The binder covers a patch of strands and loops on a ribosomal protein S18 acetylase RimI-like enzyme from Flavobacteriaceae, a surface that mixes charged, polar and hydrophobic side chains. The binder itself is a helical miniprotein of 63 residues. Every structure and every effect on binding described here is computed, not measured.

Target sequence: MKSIKNITAEETYSIRKEVLRKGIDLPYEFNGDFDKDTFHLGAYKNGELVGVVSFMRVKCDSLKGNQYQLRGMATLSKARGLGFGRLLINTATNELKKKEVDFIWCNAREVALKFYENNGFKILGDSFEIDKVGTHFKMYKNLNL

Starting binder: NLNAARFSEEQLRDGRDLYRELKAQGKSEREIARILYRKLSKKFNLDDADALALIYVIKELVS

Backbone model:
């Protein structure tokens, strides 16, 4: 059984640590985790948390209108390719449309580029490199299409 | 480094100054990196990717 639930910032930490901090000794608590307008989603497989994502009210200067930034998207390796990432994005999209949000944007790792494109995101601008982490793309999804 | 062009003069100056202050206090490189991450991401409302990129640029500026 697959389900998506609103979760706390703290409930994201174990998956953020395992997936986003593998080999990196830096915090897995993100700025904005406890802001009033921030929300976090968890993907569950048979009652086990297997994926997380966070959404924060942060503007990208290149986009107009009401915006949320997607941060900390992570799925356990054992649960990848099973549609949990798509479920997280679809759930967030529906919730953000109810809030009259115009755009979701993110800094996506190159390895996730096709995932985001398949979920309605487009590249915004040129790529950029983060030493020891890899190539990234700023991406956005228009919620009014 | 393309990452230096992504950040404002304020971001680069604040990061370098904070690094040097913490170094003068005797903090380890590990402690400095964690403090930079938390303080700069909060002050400039950075996500993980931008916070990491900024820290690496700061380390190059001070080396």
């Amino acid at each position: 059984m697959k389900s998506i639930k609103n979760i706390t910032a703290e409930e994201t930490y174990s998956i953020r640590k395992e997936v986003l901090r593998k080999g990196i000794d830096l915090p897995y608590e993100f700025n904005g985790d406890f802001d009033k307008d921030t929300f976090h989603l968890g993907a569950y497989k048979n009652g086990e948390l297997v994926g997380v994502v966070s959404f924060m009210r942060v503007k990208c200067d290149s986009l107009k209108g009401n915006q949320y930034q997607l941060r900390g998207m992570a799925t356990l390796s054992k649960a990848r390719g099973l549609g949990f990432g798509r479920l997280l994005i679809n759930t967030a999209t529906n919730e953000l449309k109810k809030k009259e949000v115009d755009f979701i944007w993110c800094n996506a790792r190159e390895v996730a580029l096709k995932f985001y494109e398949n979920n309605g995101f487009k590249i915004l601008g040129d790529s950029f490199e983060i030493d020891k982490v890899g190539t990234h793309f700023k991406m956005y999804k228009n919620l009014n299409l | 480094n393309l990452n230096a062009a992504r950040f404002s003069e304020e971001q680069l100056r604040d990061g370098r100054d904070l690094y040097r202050e913490l170094k003068a206090q005797g903090k380890s490189e590990r402690e400095i990196a964690r403090i930079l991450y938390r303080k700069l991401s909060k002050k400039f409302n950075l996500d993980d990717a931008d916070a990491l990129a900024l820290i690496y640029v700061i380390k190059e500026l001070v080396s």

In the starting model, the binder's third helix lies along the target loop carrying Arg21, Asp25 and Pro27. The binder loop that follows meets the target's Asn31, Gln69, Arg71 and Asn107, while helices 1 and 4 approach its stretch from Phe128 to Lys132. Each design is compared with the parent sequence, the best found so far. Replacements always refer to the binder.

## Design 1

What does R6M do in helix 1?

Prediction: It diminishes binding. The binder's Arg6 rests against the target's Phe128. Methionine could plausibly do likewise, but this design cannot be placed reliably, so its contacts offer no explanation. The parent sequence stays.

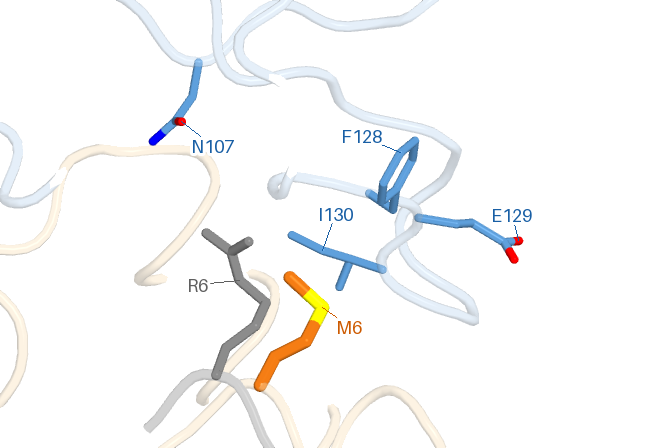
R6M near the target's Phe128 and Glu129, with the old side chain gray, the new one orange and target residues blue. Here and below, any dashes link polar atoms that lie close in one sampled model; the text counts only contacts that most of the models share.

## Design 2

How does Y37E/K42S/L52M fare?

Prediction: The modelled interface deteriorates sharply, leaving the binder's position uncertain. Its Tyr37, in helix 3, hydrogen-bonds to the target's Arg21 and lies against Pro27, whereas its Lys42 and Leu52 only graze the target. Losing the aromatic ring is a plausible cause, though none of these replacements is tested alone.

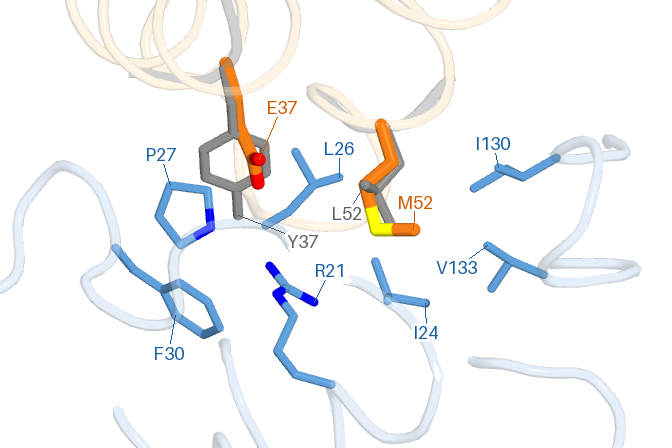
Y37E and L52M laid onto the parent's pose, near the target's Arg21, Pro27 and Ile130.

## Design 3

What follows from R38H/L46V/A53L?

Prediction: Binding diminishes, and no dependable arrangement emerges. In the parent, Arg38 leans on the target's Pro27, loop residue Leu46 brushes its Asn31 and Arg71, and Ala53 sits against its Ile130. Any of these changes in shape could be responsible.

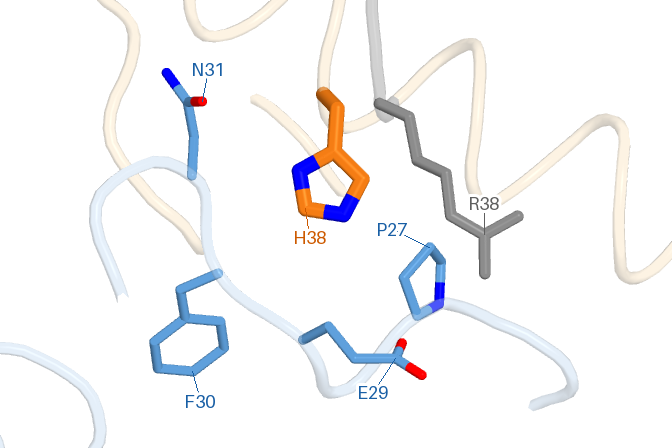
R38H beside the target's Pro27, Phe30 and Asn31.

## Design 4

What happens with D47E in the binder's loop?

Prediction: The modelled interface deteriorates. Asp47 hydrogen-bonds to the target's Gln69 and Asn107 and nestles against Arg71. Glutamate keeps the charge but reaches one carbon farther, which may spoil that geometry, although the new model is too uncertain to show it.

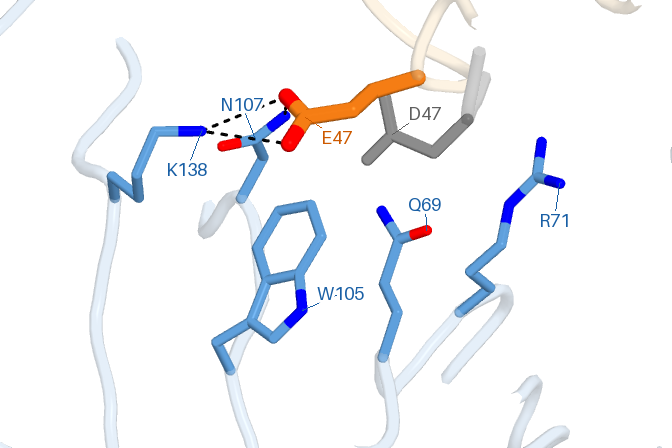
D47E among the target's Gln69, Arg71 and Asn107.

## Design 5

How does the target receive N3D/R34E/A53L?

Prediction: Binding diminishes greatly, with no trustworthy model of the complex. The binder's Asn3 hydrogen-bonds to the backbone of the target's Glu129, and its Arg34 forms a salt bridge with Asp25. Both become acids beside target acids, so repulsion is a reasonable suspect, but leucine at position 53 may also contribute.

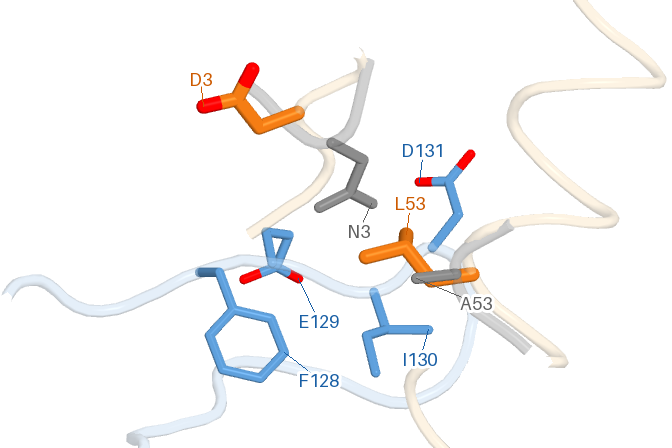
N3D and A53L laid onto the parent's pose, near the target's Phe128, Glu129 and Ile130.

## Design 6

What does D50E do in helix 4?

Prediction: It boosts binding. Glu50 keeps the hydrogen bond that Asp50 makes to the target's Asn107, and the binder's Leu52 now settles against the target's Val133. Perhaps the longer side chain lets the helix sit more comfortably while holding that bond. This design becomes the parent sequence.

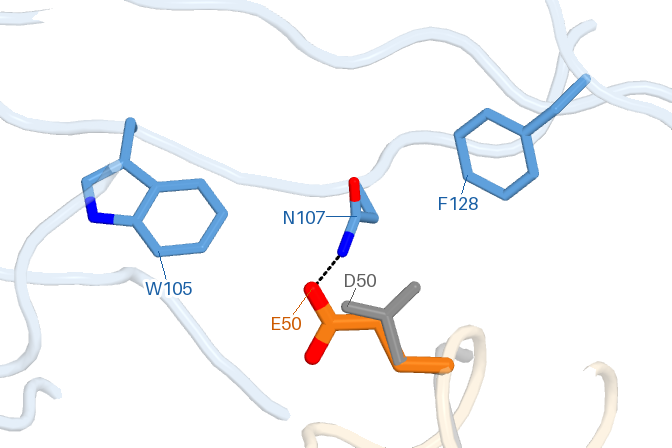
D50E near the target's Trp105, Asn107 and Phe128.

## Design 7

What is the effect of A53F, further along helix 4?

Prediction: Binding is essentially unchanged. Phenylalanine keeps alanine's contact with the target's Ile130 and also reaches Phe128. However, the binder's Asn3 loses its hydrogen bond to Glu129, and its Tyr56 loses contact with Ile130 and Lys132. Gains and losses seem to cancel, and Ala53 stays.

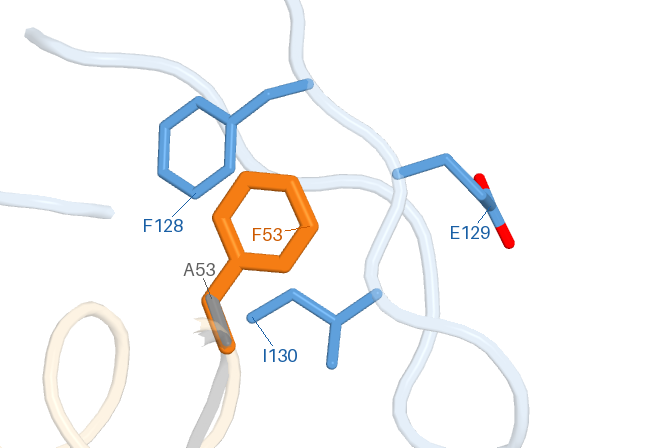
A53F beside the target's Phe128 and Ile130.

## Design 8

What comes of R34K in helix 3?

Prediction: The modelled interface holds about steady. Lysine retains the salt bridge to the target's Asp25, while giving up arginine's hydrogen bond to that residue's backbone and its contact with Leu26. The positive charge appears to be what matters. Arg34 is kept.

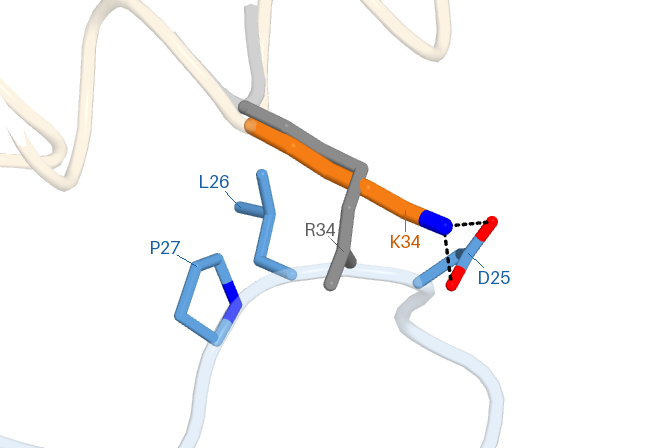
R34K facing the target's Asp25, Leu26 and Pro27.

## Design 9

How does Y56K in helix 4 turn out?

Prediction: Binding diminishes severely, and the binder has no clear placement. Tyr56 lies across the target's Ile130, Asp131 and Lys132. Lysine might seem a partner for Asp131, but it removes the ring and could also be repelled by Lys132.

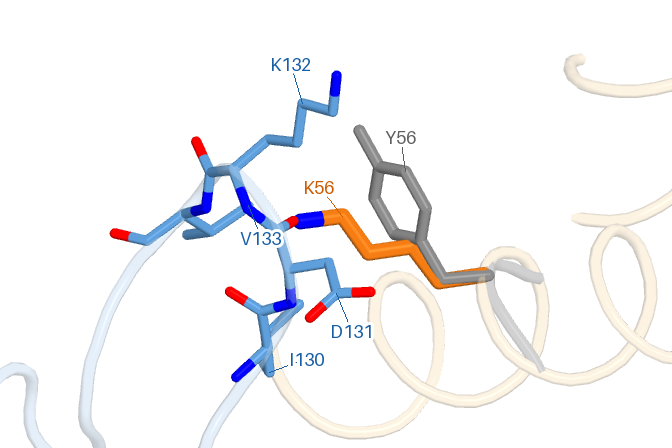
Y56K laid onto the parent's pose, near the target's Ile130, Asp131 and Lys132.

## Design 10

What does R6M do in the parent that carries Glu50?

Prediction: This time the modelled interface improves. Met6 touches the target's Phe128 as arginine does, and an uncharged, flexible side chain should suit an aromatic face. Only D50E separates this from design 1, so the effect apparently depends on context, though the contacts do not reveal how. Met6 joins the parent sequence.

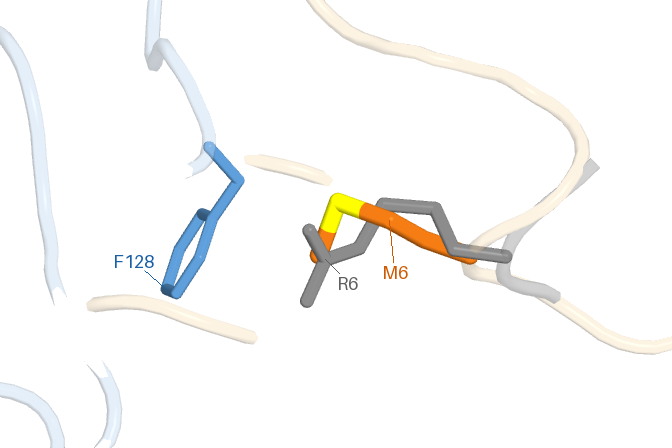
R6M against the target's Phe128.

## Design 11

Does D17N in helix 2 make a difference?

Prediction: Binding stays much the same. Neither aspartate nor asparagine makes lasting contact with the target, which probably explains why removing the charge matters so little. The replacement is not kept.

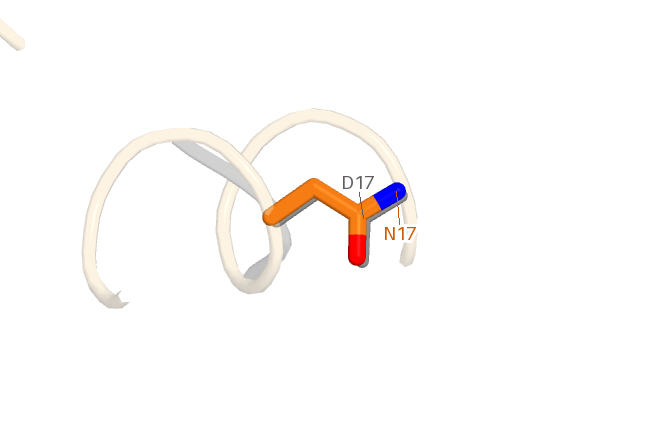
D17N, with no target residue close enough to draw.

## Design 12

What results from D47S in the binder's loop?

Prediction: The modelled interface deteriorates drastically, and no reliable pose remains. Serine is neutral and probably too short to reproduce aspartate's hydrogen bonds to the target's Gln69 and Asn107 beside the positive Arg71. Together with design 4, this suggests that both length and charge count here.

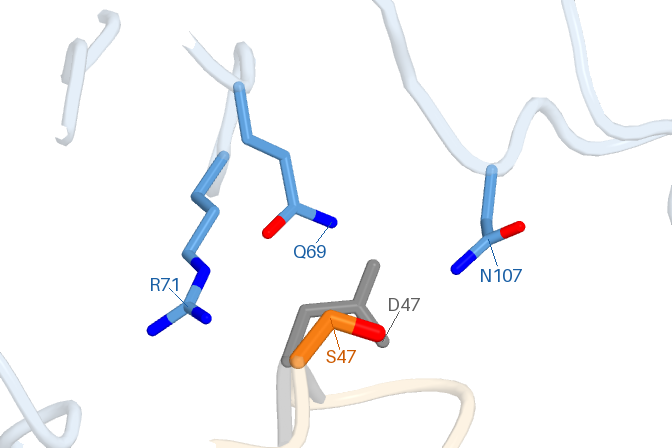
D47S laid onto the parent's pose, near the target's Gln69, Arg71 and Asn107.

## Design 13

Where does L2S/A33K/Y56Q lead?

Prediction: The combination boosts binding. Gln56 trades tyrosine's contact with the target's Ile130 for hydrogen bonds to the backbone of Glu129 and Asp131. Ser2 gives up leucine's contacts with Glu129 and Ile130, and Lys33, in place of an alanine grazing Leu26, has no steady partner.

Elsewhere, the binder's Ala49 gains contact with the target's Asn107, Phe128 and His136, while helix 3 loses some packing along Asp25 to Pro27. Glutamine's amide is well suited to exposed backbone, but the credit cannot be divided. All three replacements enter the parent sequence.

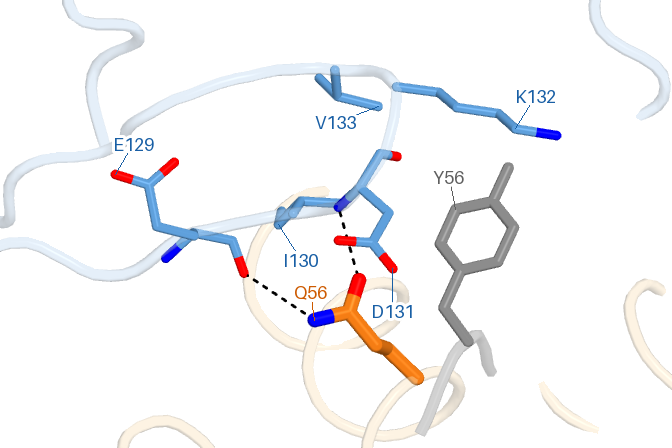
Y56Q alongside the target's Glu129, Ile130 and Asp131.

## Design 14

What does L12K change in helix 2?

Prediction: Binding hardly shifts. Neither side chain engages the target steadily. The binder's Lys33 picks up contact with the target's Leu26 and its Ala49 loses contact with Asn107, with no evident net effect. Leu12 remains.

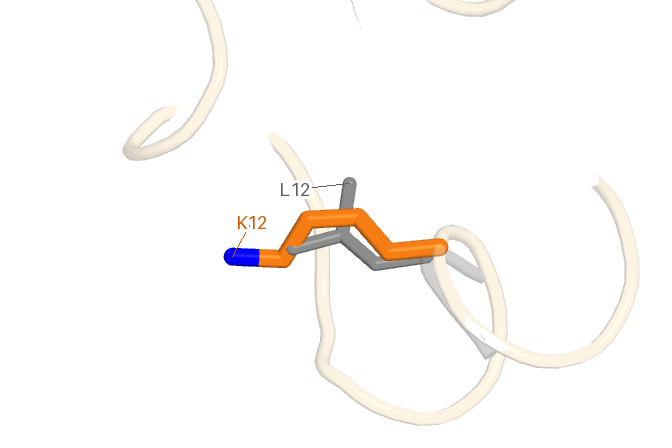
L12K, with no target residue near enough to show.

## Design 15

How does Q56R compare with its parent?

Prediction: It greatly diminishes binding. Arginine abandons glutamine's hydrogen bonds to the target's Glu129 and Asp131, instead bonding to the backbone of Lys132 and touching Val133. The binder's Asn3 loses its bond to Glu129, and its Ala49 leaves Asn107 and Phe128. New contacts from helix 3 do not compensate. As in design 9, a long, positive side chain seems to fit poorly here.

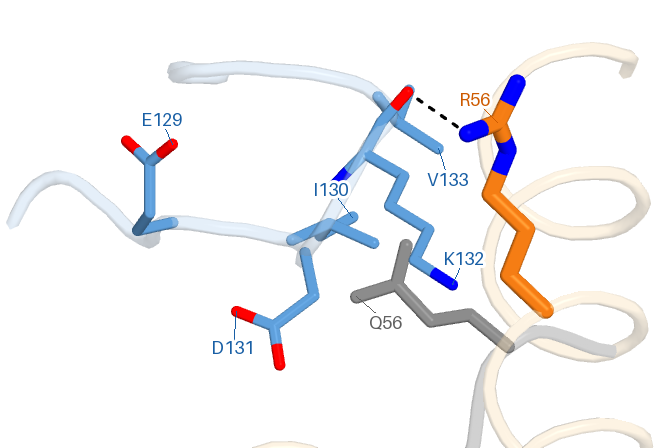
Q56R near the target's Glu129, Asp131, Lys132 and Val133.

## Design 16

What about D17N/E21K/L61Q?

Prediction: The modelled interface is neither clearly better nor worse. These positions in helices 2 and 4 have no persistent target contact before or after, which likely accounts for their tolerance. The parent sequence stands.

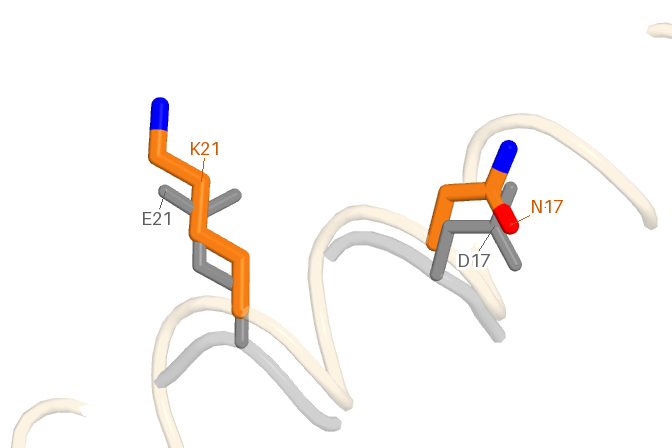
D17N and E21K, with no target residue within drawing distance.

## Design 17

What is the outcome of D47L/L52E/A53V?

Prediction: Binding diminishes steeply, and the complex cannot be modelled with confidence. Leucine at position 47 cannot make aspartate's side-chain hydrogen bonds. Glutamate at 52 brings charge to a contact with the target's hydrophobic Ile130, and valine at 53 adds branching beside Phe128 and Ile130. Each could contribute.

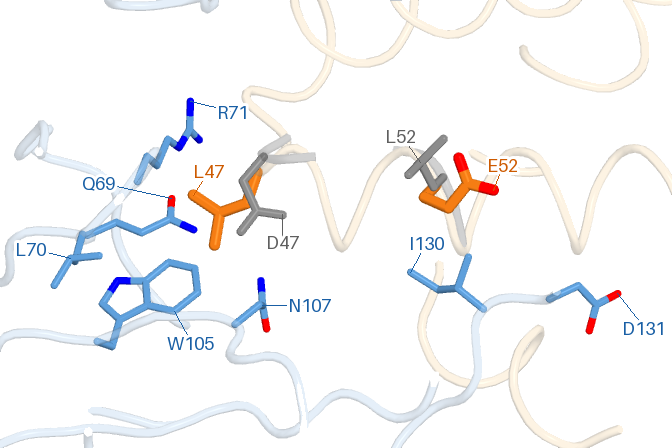
L52E and D47L laid onto the parent's pose, near the target's Gln69, Arg71, Asn107 and Ile130.

## Design 18

How does A53I play out?

Prediction: The modelled interface deteriorates. Isoleucine touches the target's Phe128 and Ile130 just as alanine does. Although the binder's Lys33 gains contact with Leu26, its Asn3 loses the bond to Glu129 and its Ala49 parts from Asn107. Since the larger phenylalanine is tolerated in an earlier parent, branching close to the helix backbone may matter more than size.

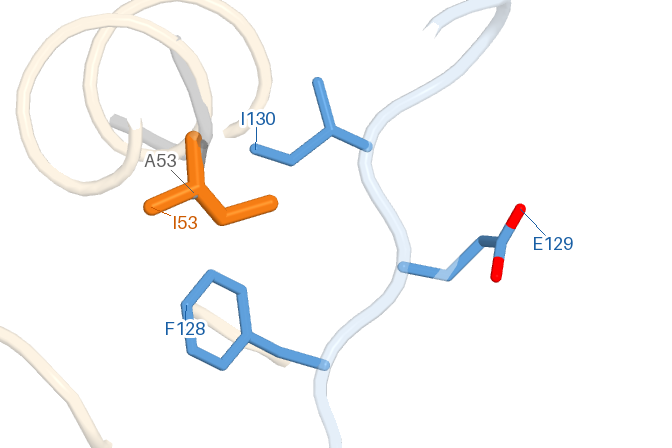
A53I against the target's Phe128 and Ile130.

## Design 19

What does M6A/N45D/E50F bring?

Prediction: Binding diminishes heavily, with no credible placement of the binder. Alanine shortens the side chain that meets the target's Phe128. Aspartate replaces the amide of Asn45, which hydrogen-bonds to the target's Asn31 and Arg71, and phenylalanine cannot keep Glu50's bond to Asn107. Their separate effects are unknown.

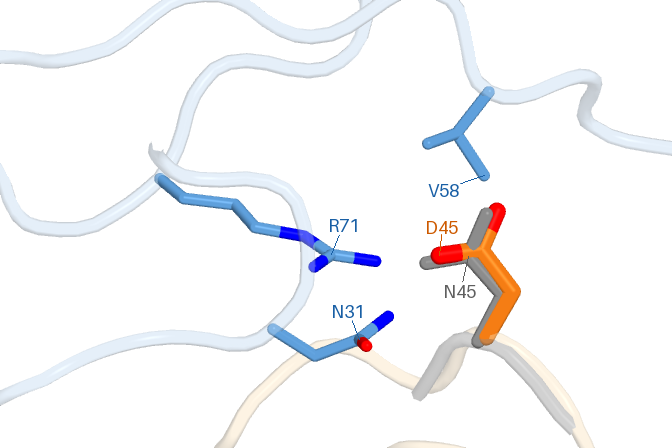
N45D laid onto the parent's pose, near the target's Asn31, Val58 and Arg71.

## What the target wants

The best design overall is design 13, carrying L2S/R6M/A33K/D50E/Y56Q. Its modelled interface is confident and far better than that of the starting binder.

Final binder: NSNAAMFSEEQLRDGRDLYRELKAQGKSEREIKRILYRKLSKKFNLDDAEALALIQVIKELVS

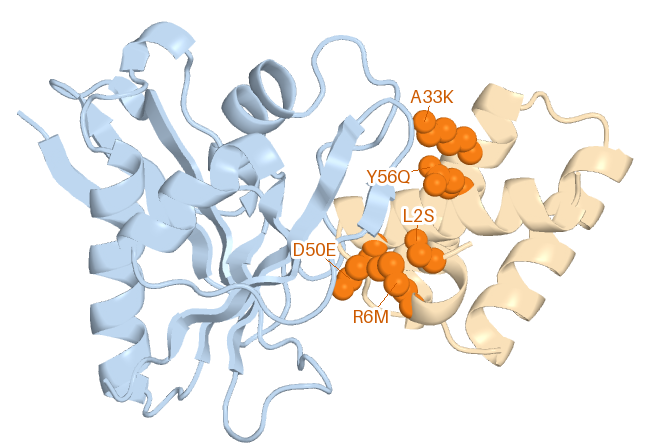
The final complex, with the target pale blue, the binder pale orange and side chains that differ from the start as orange spheres.

The predictions favor a polar centre, with the binder's Asp47 bonded to the target's Gln69 and Asn107, and its Glu50 also holding Asn107. The binder's Asn45 bonds to Asn31 and Arg71, and its Asp48 pairs with Arg21, though neither is varied alone.

On one flank, the models retain positive side chains at binder positions 30 and 34 opposite the target's Asp25, with lysine serving about as well as arginine at 34. The binder's Tyr37 spans Arg21, Leu26 and Pro27.

On the other flank, the predictions favor nonpolar cover for the target's Phe128 and Ile130, supplied by the binder's Ala49, Leu52, Ala53 and, once Glu50 is present, Met6. Neutral amides at positions 3 and 56 bond to the neighbouring target backbone.

The predictions argue against lengthening or shortening Asp47, placing lysine or arginine at 56, or putting isoleucine at 53. More tentatively, they discourage acids at 3, 34, 37 and 52, which appear only in combinations. The replacements tried at 12, 17, 21 and 61, away from the target, leave predicted binding largely unchanged.